# A nanobody against peptidyl-tRNA hydrolase

The target is peptidyl-tRNA hydrolase from *Thermoplasma acidophilum*.

Target sequence: MVKKMVIAVRKDLDMGKGKIAAQVAHAAVTCAIRSMKINRDVFNEWYDEGQRKIVVKVNDLDEIMEIKRMADSMGIVNEIVQDRGYTQVEPGTITCIGLGPDEEEKLDKITGKYKLL

Starting nanobody, numbered sequentially rather than by an antibody scheme: QVQLVESGGGMVQPGGSLRLSCAASGFFFKYYAMSWVRRAPGKGPEWVSVIYGLDGETSYADSVEGRFTISRDNAKNTLYLQMNSLKPEDTALYYCARSQGKKKEGSYDYWGQGTQVTVSS

Predicted structure:
């Protein structure tokens, strides 16, 4: 089964390209580390397959939280990323959520409706 | 549906104290920044304080810093405002408000109905 990681980024925060890249990178690292610990076989397959990552955009924090609810219910590794007080957003703002790595089919049920970034 | 219900207001003499509460429901409370905003008679809304989600950082308007303390109990989905050394100028309708952390218009997406605080002799 094809494995991937999906990162959903809030488009309502007007983050610059560099900030978006840093937040996505944070999500990817955190998800990978957690998956190595609690979902090792899926992590190894994803890593060996080339670590495919997809970035999608969502409208607001409510959509981030809906994604989290669905991922939790399906047993998918997920990690919220919080910005620590940079000038573009309020301090402590949740900017994105990382999912996986996991089976492409499972992730598509959650994130398939969102457009690529 | 998102609901915010304030309580704990009342009448108090200058120098007195009150503790406001805001019961939150219909959303994952701990992830959202929460604010107190007040509206004095004949005035527009004035931001009082904010507490951020997850790490619980706080910030205060200059007019209340040192006297008011915002806090939250994520297990009970409740926001608090401890108000000490109250002054007549603190008289206002106090609202609990939810934020999505944006710097654009619409900083607060949901509000309660407010609780009245009256400070007078």
């Amino acid at each position: 089964m094809v494995k991937k990681m999906v990162i959903a980024v809030r488009k309502d925060l007007d983050m610059g390209k560099g900030k978006i890249a840093a937040q996505v990178a944070h999500a990817a690292v955190t998800c990978a580390i957690r998956s190595m610990k609690i979902n090792r076989d899926v992590f190894n397959e994803w890593y060996d397959e080339g670590q495919r990552k997809i970035v999608v955009k969502v409208n607001d924090l409510d959509e981030i939280m809906e994604i989290k609810r669905m991922a939790d219910s399906m047993g998918i590794v997920n990690e919220i990323v919080q910005d620590r007080g940079y000038t573009q957003v309020e301090p402590g703002t949740i900017t994105c959520i990382g999912l996986g790595p996991d089976e492409e089919e499972k992730l598509d049920k959650i994130t398939g409706k969102y457009k690529l970034l | 549906q998102v609901q915010l219900v304030e309580s704990g207001g009342g009448m108090v003499q200058p120098g007195g104290s009150l503790r406001l509460s805001c019961a939150a429901s219909g959303f994952f409370f701990k992830y959202y920044a929460m604010s107190w905003v007040r509206r004095a008679p004949g005035k527009g809304p004035e931001w009082v304080s904010v507490i951020y989600g997850l790490d619980g950082e706080t910030s205060y308007a200059d007019s209340v810093e040192g006297r008011f303390t915002i806090s939250r109990d994520n297990a009970k989905n409740t926001l608090y405002l401890q108000m000490n050394s109250l002054k007549p100028e603190d008289t206002a309708l106090y609202y609990c408000a939810r934020s999505q952390g944006k710097k654009k218009e619409g900083s607060y997406d949901y509000w309660g109905q407010g609780t009245q605080v009256t400070v007078s002799s």

All structures and binding changes described here are a computational model's predictions, not experimental observations.

## The CDR loops

Q: The binder's Tyr32 packs against target Leu61 and Met65 and hydrogen-bonds to Asp62. Its Leu54 rests on target Gln82 and Ile94, and its Gln100 hydrogen-bonds to target Arg10, Leu61 and Asp62. What does Tyr32Met/Leu54Gly/Gln100Asn do?

A: The modelled interaction gets weaker, and no reliable pose emerges. Losing a hydroxyl, a hydrophobic side chain and some of glutamine's reach could each contribute. The starting design remains the incumbent, the best so far.

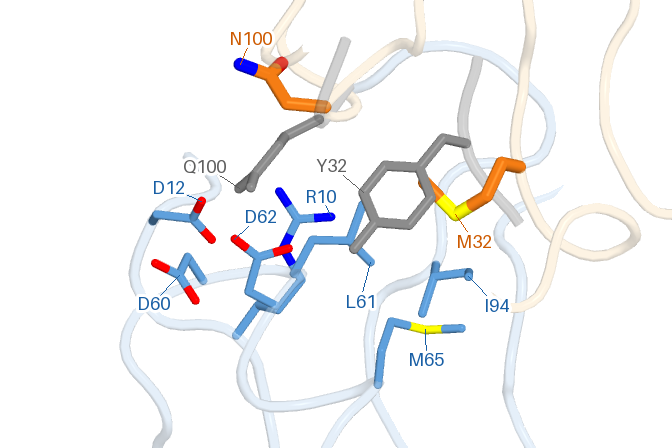
Gln100Asn and Tyr32Met near target Arg10, Leu61, Asp62 and Met65, with old side chains gray, new ones orange and target residues blue. Throughout, dashed lines are the polar contacts of just the one model drawn; the text counts only contacts that most of the models share.

Q: In CDR3, Lys104 only grazes the target's Asp14. How does Lys104Asn fare?

A: It is predicted to weaken binding slightly. The pose is uncertain, but the lost positive charge may have offered a mild attraction to Asp14.

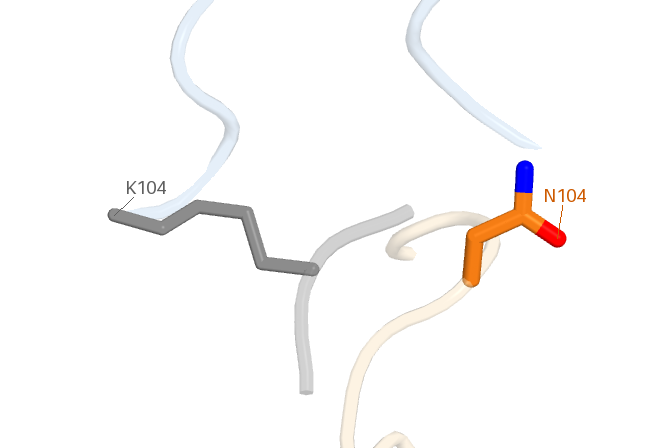
Lys104Asn, with the old binder overlaid on the new pose and no target residue close enough to draw.

Q: Leu54His/Gln100Trp/Lys102His replaces the leucine on target Gln82 and Ile94, the hydrogen-bonding glutamine, and a lysine lying against target Asp12. What follows?

A: The modelled interface deteriorates, and the binder cannot be placed with confidence. Tryptophan may be too bulky for glutamine's polar site, though the histidines could also be responsible.

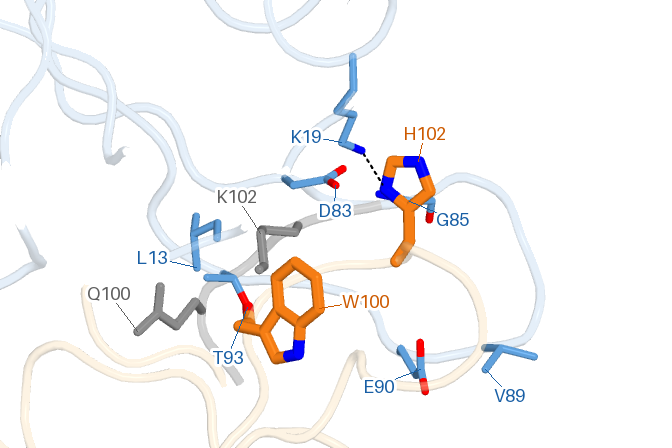
Lys102His and Gln100Trp, with the old binder overlaid on the new pose, near target Leu13, Val89 and Glu90.

Q: CDR1's Tyr31 sits among target Met65, Lys68, Ile80 and Ile94. What about Tyr31Val/Lys104His, which also replaces the lysine near target Asp14?

A: The pair is predicted to diminish binding. There is no dependable pose, but valine is plausibly too short to span the helix and strand surface that tyrosine covers.

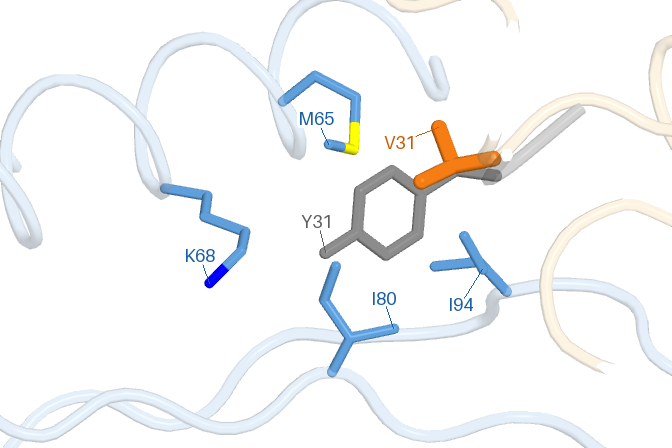
Tyr31Val among target Met65, Lys68, Ile80 and Ile94.

## CDR1 and the target helix

Q: The binder's Phe28 lies on Met65 and Arg69 of the target helix. What does Phe28Trp do?

A: The modelled interaction gets much stronger, and this design becomes the incumbent. Trp28 packs against target Met65 and Lys68. Its larger ring probably covers more of the methionine and the lysine's hydrocarbon stem.

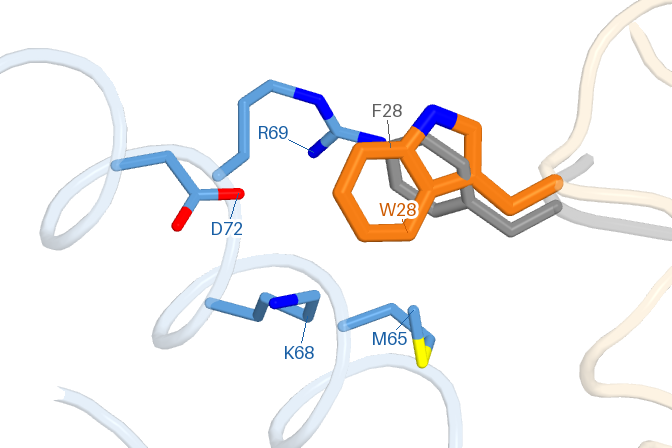
Phe28Trp beside target Met65, Lys68, Arg69 and Asp72.

Q: With Trp28 on that helix, binder Glu57 brushes target Pro91, and the backbone of binder Gly101 hydrogen-bonds to target Thr93. How does Trp28Tyr/Glu57Gln/Gly101Lys compare?

A: The modelled interface deteriorates sharply, leaving no trustworthy pose. The smaller ring may cover less of the helix, and lysine may crowd a spot where glycine lets the backbone approach closely.

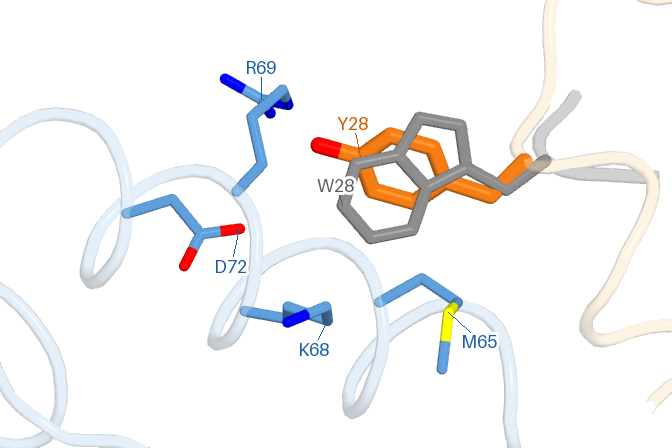
Trp28Tyr beside target Met65, Lys68, Arg69 and Asp72.

Q: Trp28Phe/Tyr32Phe changes the ring on target Met65 and Lys68, along with the tyrosine bonded to target Asp62. What happens?

A: This design is predicted to weaken binding greatly, and its placement is unresolved. It undoes the tryptophan gain, and removing Tyr32's hydroxyl may add to the cost.

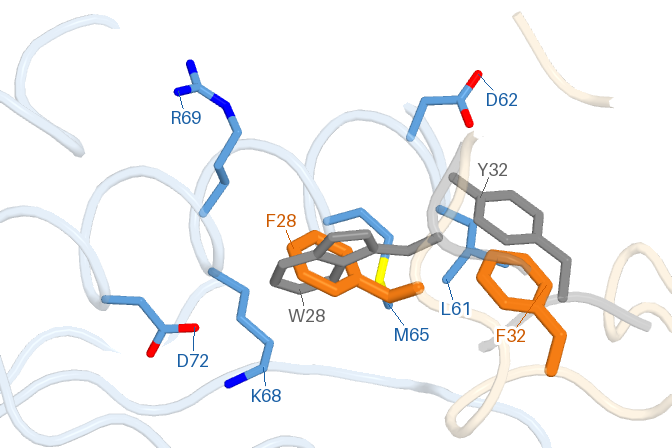
Tyr32Phe and Trp28Phe near target Leu61, Asp62, Met65 and Lys68.

## The target's Glu90 loop and the neighboring helix

Q: Binder Ala33 and Glu105 have no lasting target contact, while Gly53's backbone hydrogen-bonds to target Gln82. What comes of Ala33Phe/Gly53Ile/Glu105Gly?

A: The modelled interface improves, and all three substitutions are carried forward. Phe33 packs against target Glu90, Gly92 and Thr93, Ile53 meets target Ile94, and Gly105 has no steady partner. Binder Gly101 gains a backbone hydrogen bond with target Glu90, although Leu54 leaves target Gln82 and Ile94, and Gln100 loses its bond to target Asp62. Filling space along the loop probably outweighs those losses, but no single substitution can claim the credit.

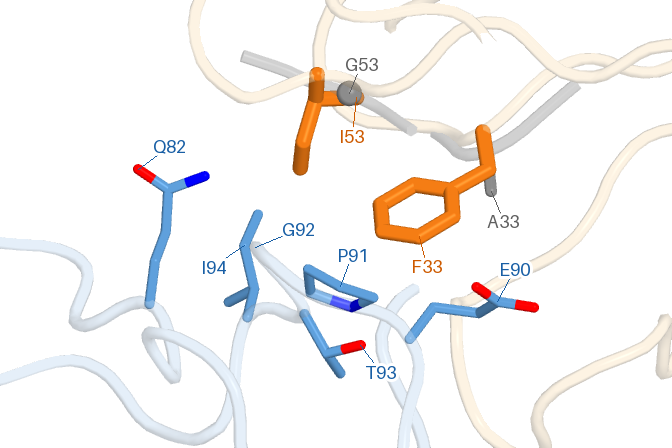
Gly53Ile and Ala33Phe near target Gln82, Glu90, Gly92, Thr93 and Ile94.

Q: Trp28 now covers target Met65, Lys68 and Arg69. Binder Lys102 leans on target Asp12, and Lys103 skims target Gln88 and Glu90. What does Trp28Phe/Lys102Arg/Lys103Arg do?

A: The modelled interaction gets much weaker. Yet Arg102 hydrogen-bonds to the target backbone at Asp12, Arg103 does so at Gly85, Thr87 and Val89, and binder Lys104 gains a salt bridge to target Asp14. Phe28, however, misses target Lys68. Added polar contacts, which must displace water, apparently fail to make up for the smaller ring.

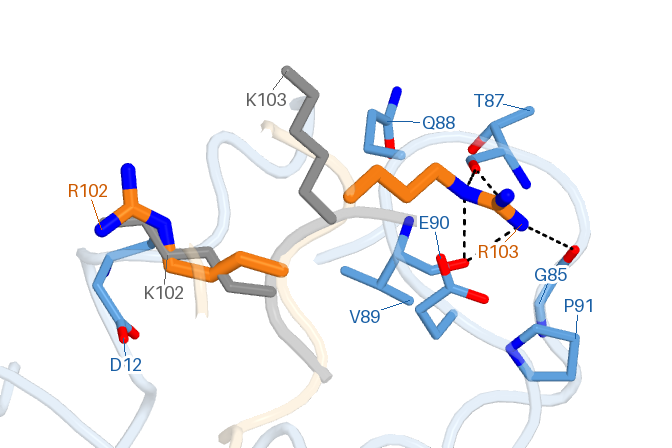
Lys103Arg and Lys102Arg near target Asp12, Gly85, Thr87 and Val89.

Q: Trp28Phe/Phe33Pro alters both the tryptophan on the target helix and the ring against target Glu90, Gly92 and Thr93. Which way does it go?

A: It is predicted to diminish binding. Phe28 keeps only target Met65, Pro33 hardly reaches target Glu90, and Ile53 leaves target Ile94. Lost packing probably matters more than the new contacts, which include a hydrogen bond from binder Glu57 to target Tyr86.

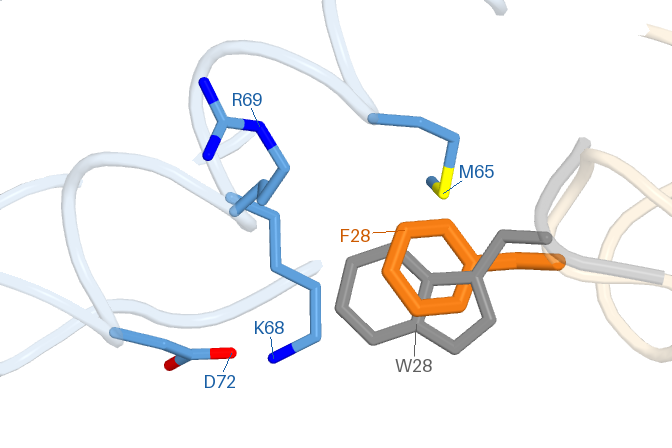
Trp28Phe beside target Met65, Lys68, Arg69 and Asp72.

Q: Binder Tyr32 still contacts target Leu61, Asp62 and Met65, Leu54 now rests on target Gly92, and Gln100 bonds to target Arg10 and Leu61. What about Tyr32Met/Leu54Asn/Gln100Glu?

A: The modelled interface deteriorates severely, with no credible pose. One possible cause is that glutamate brings a negative charge near target Asp62 just as the tyrosine's hydrogen bond is removed.

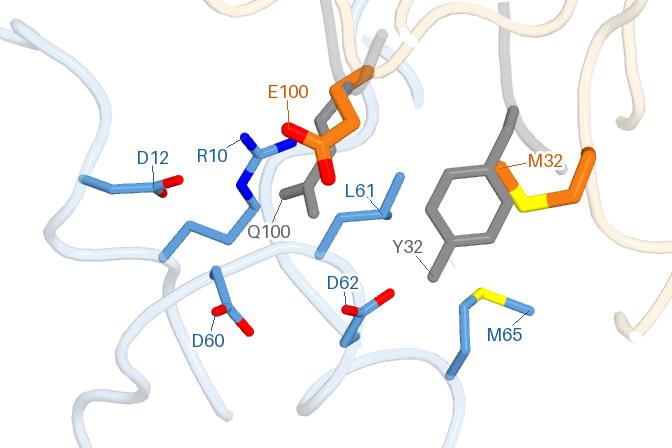
Gln100Glu and Tyr32Met near target Arg10, Leu61, Asp62 and Met65.

Q: Trp28Met/Phe33Pro/Gly105Arg replaces the rings on the target's helix and Glu90 loop, plus a glycine without a regular partner. What is the result?

A: The modelled interaction gets weaker. Met28 holds only target Met65, while Pro33 and Arg105 merely graze target Glu90. CDR2 gains contacts with target Gln82, Tyr86 and Pro91, but these seem a poor exchange for two broad aromatic faces.

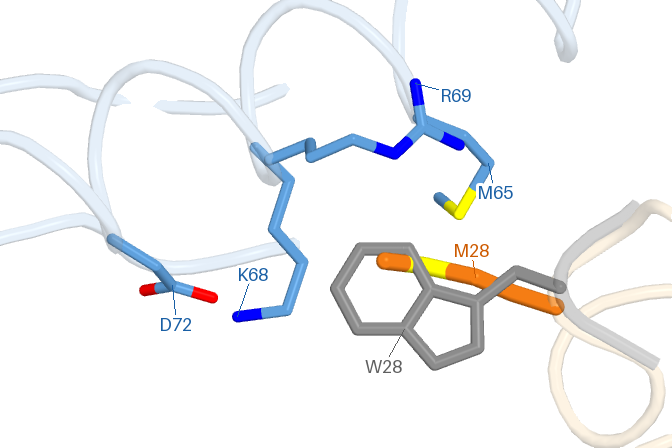
Trp28Met beside target Met65, Lys68, Arg69 and Asp72.

## CDR3 and the CDR1 aromatics

Q: Binder Lys102 lies against target Asp12, and binder Ser107 makes no consistent contact. What does Lys102Arg/Ser107Asp do?

A: The pair is predicted to boost binding and joins the incumbent. Arg102 packs against target Asp12 and Leu13 and forms a salt bridge with Asp12, despite the like charge of target Arg10 nearby. Gln100 regains its bond to target Asp62, and Lys104 pairs backbones with target Gln88. Arginine's broad charged tip plausibly suits this site. Asp107 has no steady contact, but an indirect contribution remains possible.

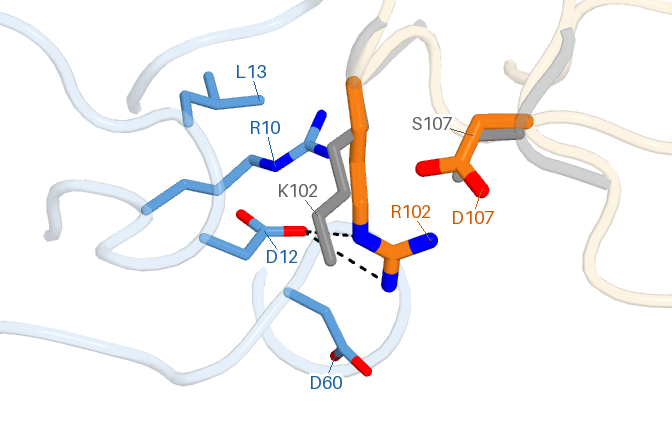
Lys102Arg and Ser107Asp, with target Arg10, Asp12, Leu13 and Asp60.

Q: Trp28 still spans target Met65, Lys68 and Arg69. How does Trp28Thr fare?

A: The modelled interface deteriorates. Thr28 scarcely reaches Met65, which suggests that a small polar side chain cannot cover this stretch of helix.

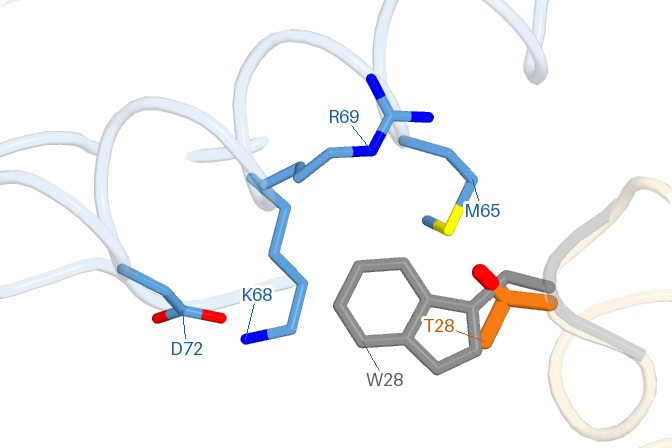
Trp28Thr beside target Met65, Lys68, Arg69 and Asp72.

Q: Trp28Met/Phe33Pro/Arg102Lys changes that same tryptophan, the ring on target Glu90 and Thr93, and the arginine bridging to target Asp12. What follows?

A: These substitutions are predicted to weaken binding. Met28 retains target Met65 and Arg69 but loses Lys68, Pro33 finds no stable contact, and Lys102 makes no salt bridge. Binder Lys104 and Gly105 also lose backbone hydrogen bonds to target Gln88 and Glu90, so the cost is probably shared among several sites.

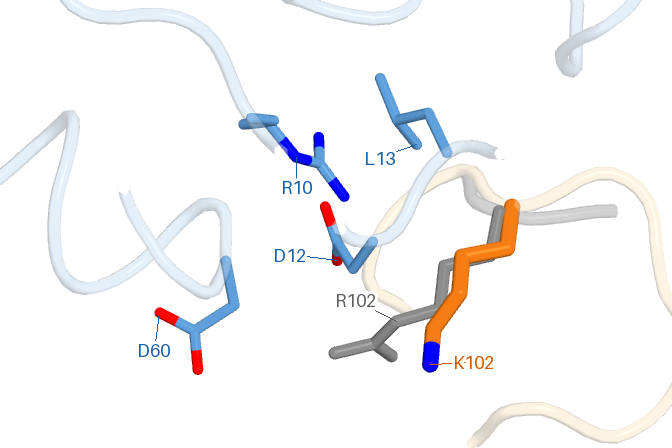
Arg102Lys near target Arg10, Asp12, Leu13 and Asp60.

Q: Binder Lys103 lightly brushes target Gln88, Val89 and Glu90. What does Lys103Arg do alone?

A: The modelled interaction is essentially unchanged, and the incumbent stays. Arg103 brushes the same residues, suggesting that this peripheral position accepts either long, positive side chain.

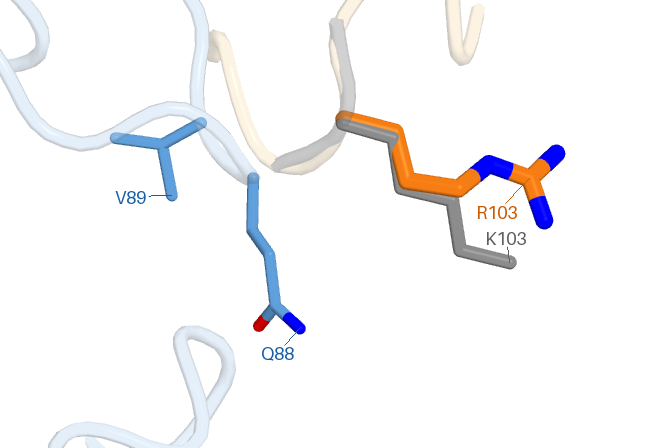
Lys103Arg near target Gln88 and Val89.

Q: Phe33 rests on target Glu90 and Thr93, while Gln100 hydrogen-bonds to target Arg10, Leu61 and Asp62. What about Phe33Arg/Gln100Lys?

A: It is predicted to diminish binding greatly, and no convincing pose results. Although acidic target residues lie nearby, positive charges apparently cannot replace the ring's packing and the amide's hydrogen bonds together.

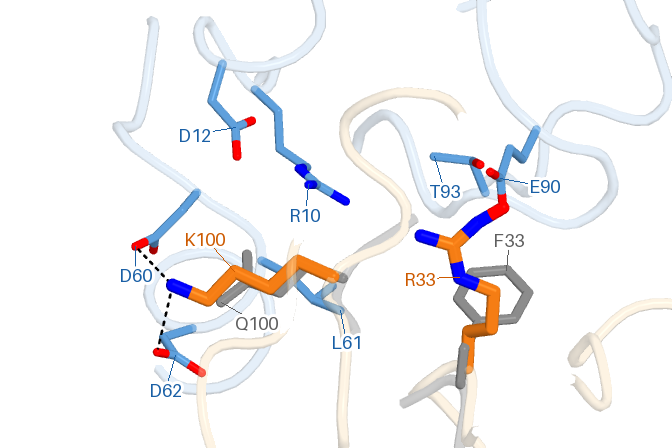
Gln100Lys and Phe33Arg near target Arg10, Leu61, Asp62, Glu90 and Thr93.

Q: Tyr31Ile/Arg102Asn replaces the tyrosine among target Met65, Lys68, Ile80 and Ile94, and the arginine on target Asp12 and Leu13. What happens?

A: The modelled interaction gets far weaker. The pose is too uncertain to interpret, but losing both an aromatic ring and a salt bridge is a plausible cause.

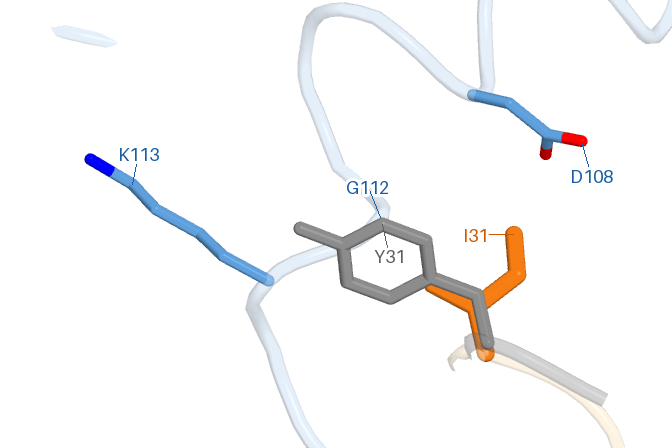
Tyr31Ile, with the old binder overlaid on the new pose, near target Asp108, Gly112 and Lys113.

## The whole interface

The best design carries Phe28Trp/Ala33Phe/Gly53Ile/Lys102Arg/Glu105Gly/Ser107Asp. Together these substitutions are predicted to strengthen binding greatly over the start, and the interface is modelled with confidence.

Final sequence: QVQLVESGGGMVQPGGSLRLSCAASGFWFKYYFMSWVRRAPGKGPEWVSVIYILDGETSYADSVEGRFTISRDNAKNTLYLQMNSLKPEDTALYYCARSQGRKKGGDYDYWGQGTQVTVSS

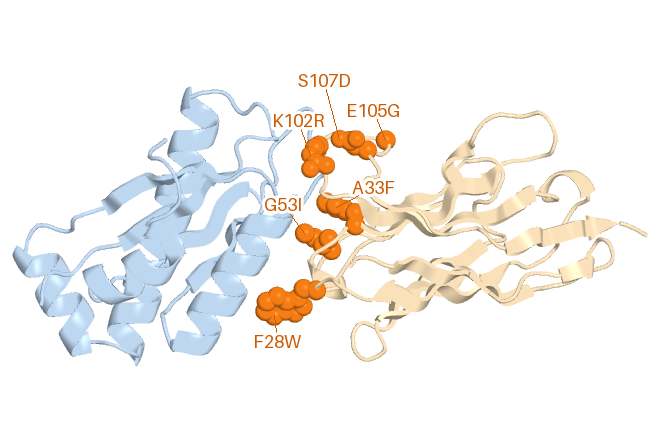
The final complex, with the target pale blue, the binder pale orange and side chains that differ from the start as orange spheres.

Against the target helix, the predictions favor an aromatic CDR1. The clearest case is Trp28 over target Met65, Lys68 and Arg69, since single substitutions place it above both phenylalanine and threonine. Combined substitutions suggest keeping Tyr31 for its broad packing and Tyr32 for its hydrogen bond to target Asp62, which also forms a salt bridge with the binder's unaltered Arg98.

Along the target loop from Glu90 to Ile94, the predictions favor hydrophobic Phe33 and Ile53, with Gly101 and Gly105 supplying backbone hydrogen bonds. Elsewhere in CDR3 they favor neutral Gln100 beside target Leu61 and Asp62, and Arg102 at target Asp12. These preferences all rest on grouped substitutions. Position 103 takes lysine or arginine equally well.

The predictions argue against shrinking the CDR1 aromatics, putting charge or bulk at binder positions 100 and 101, and giving up Trp28 in exchange for polar contacts at the rim.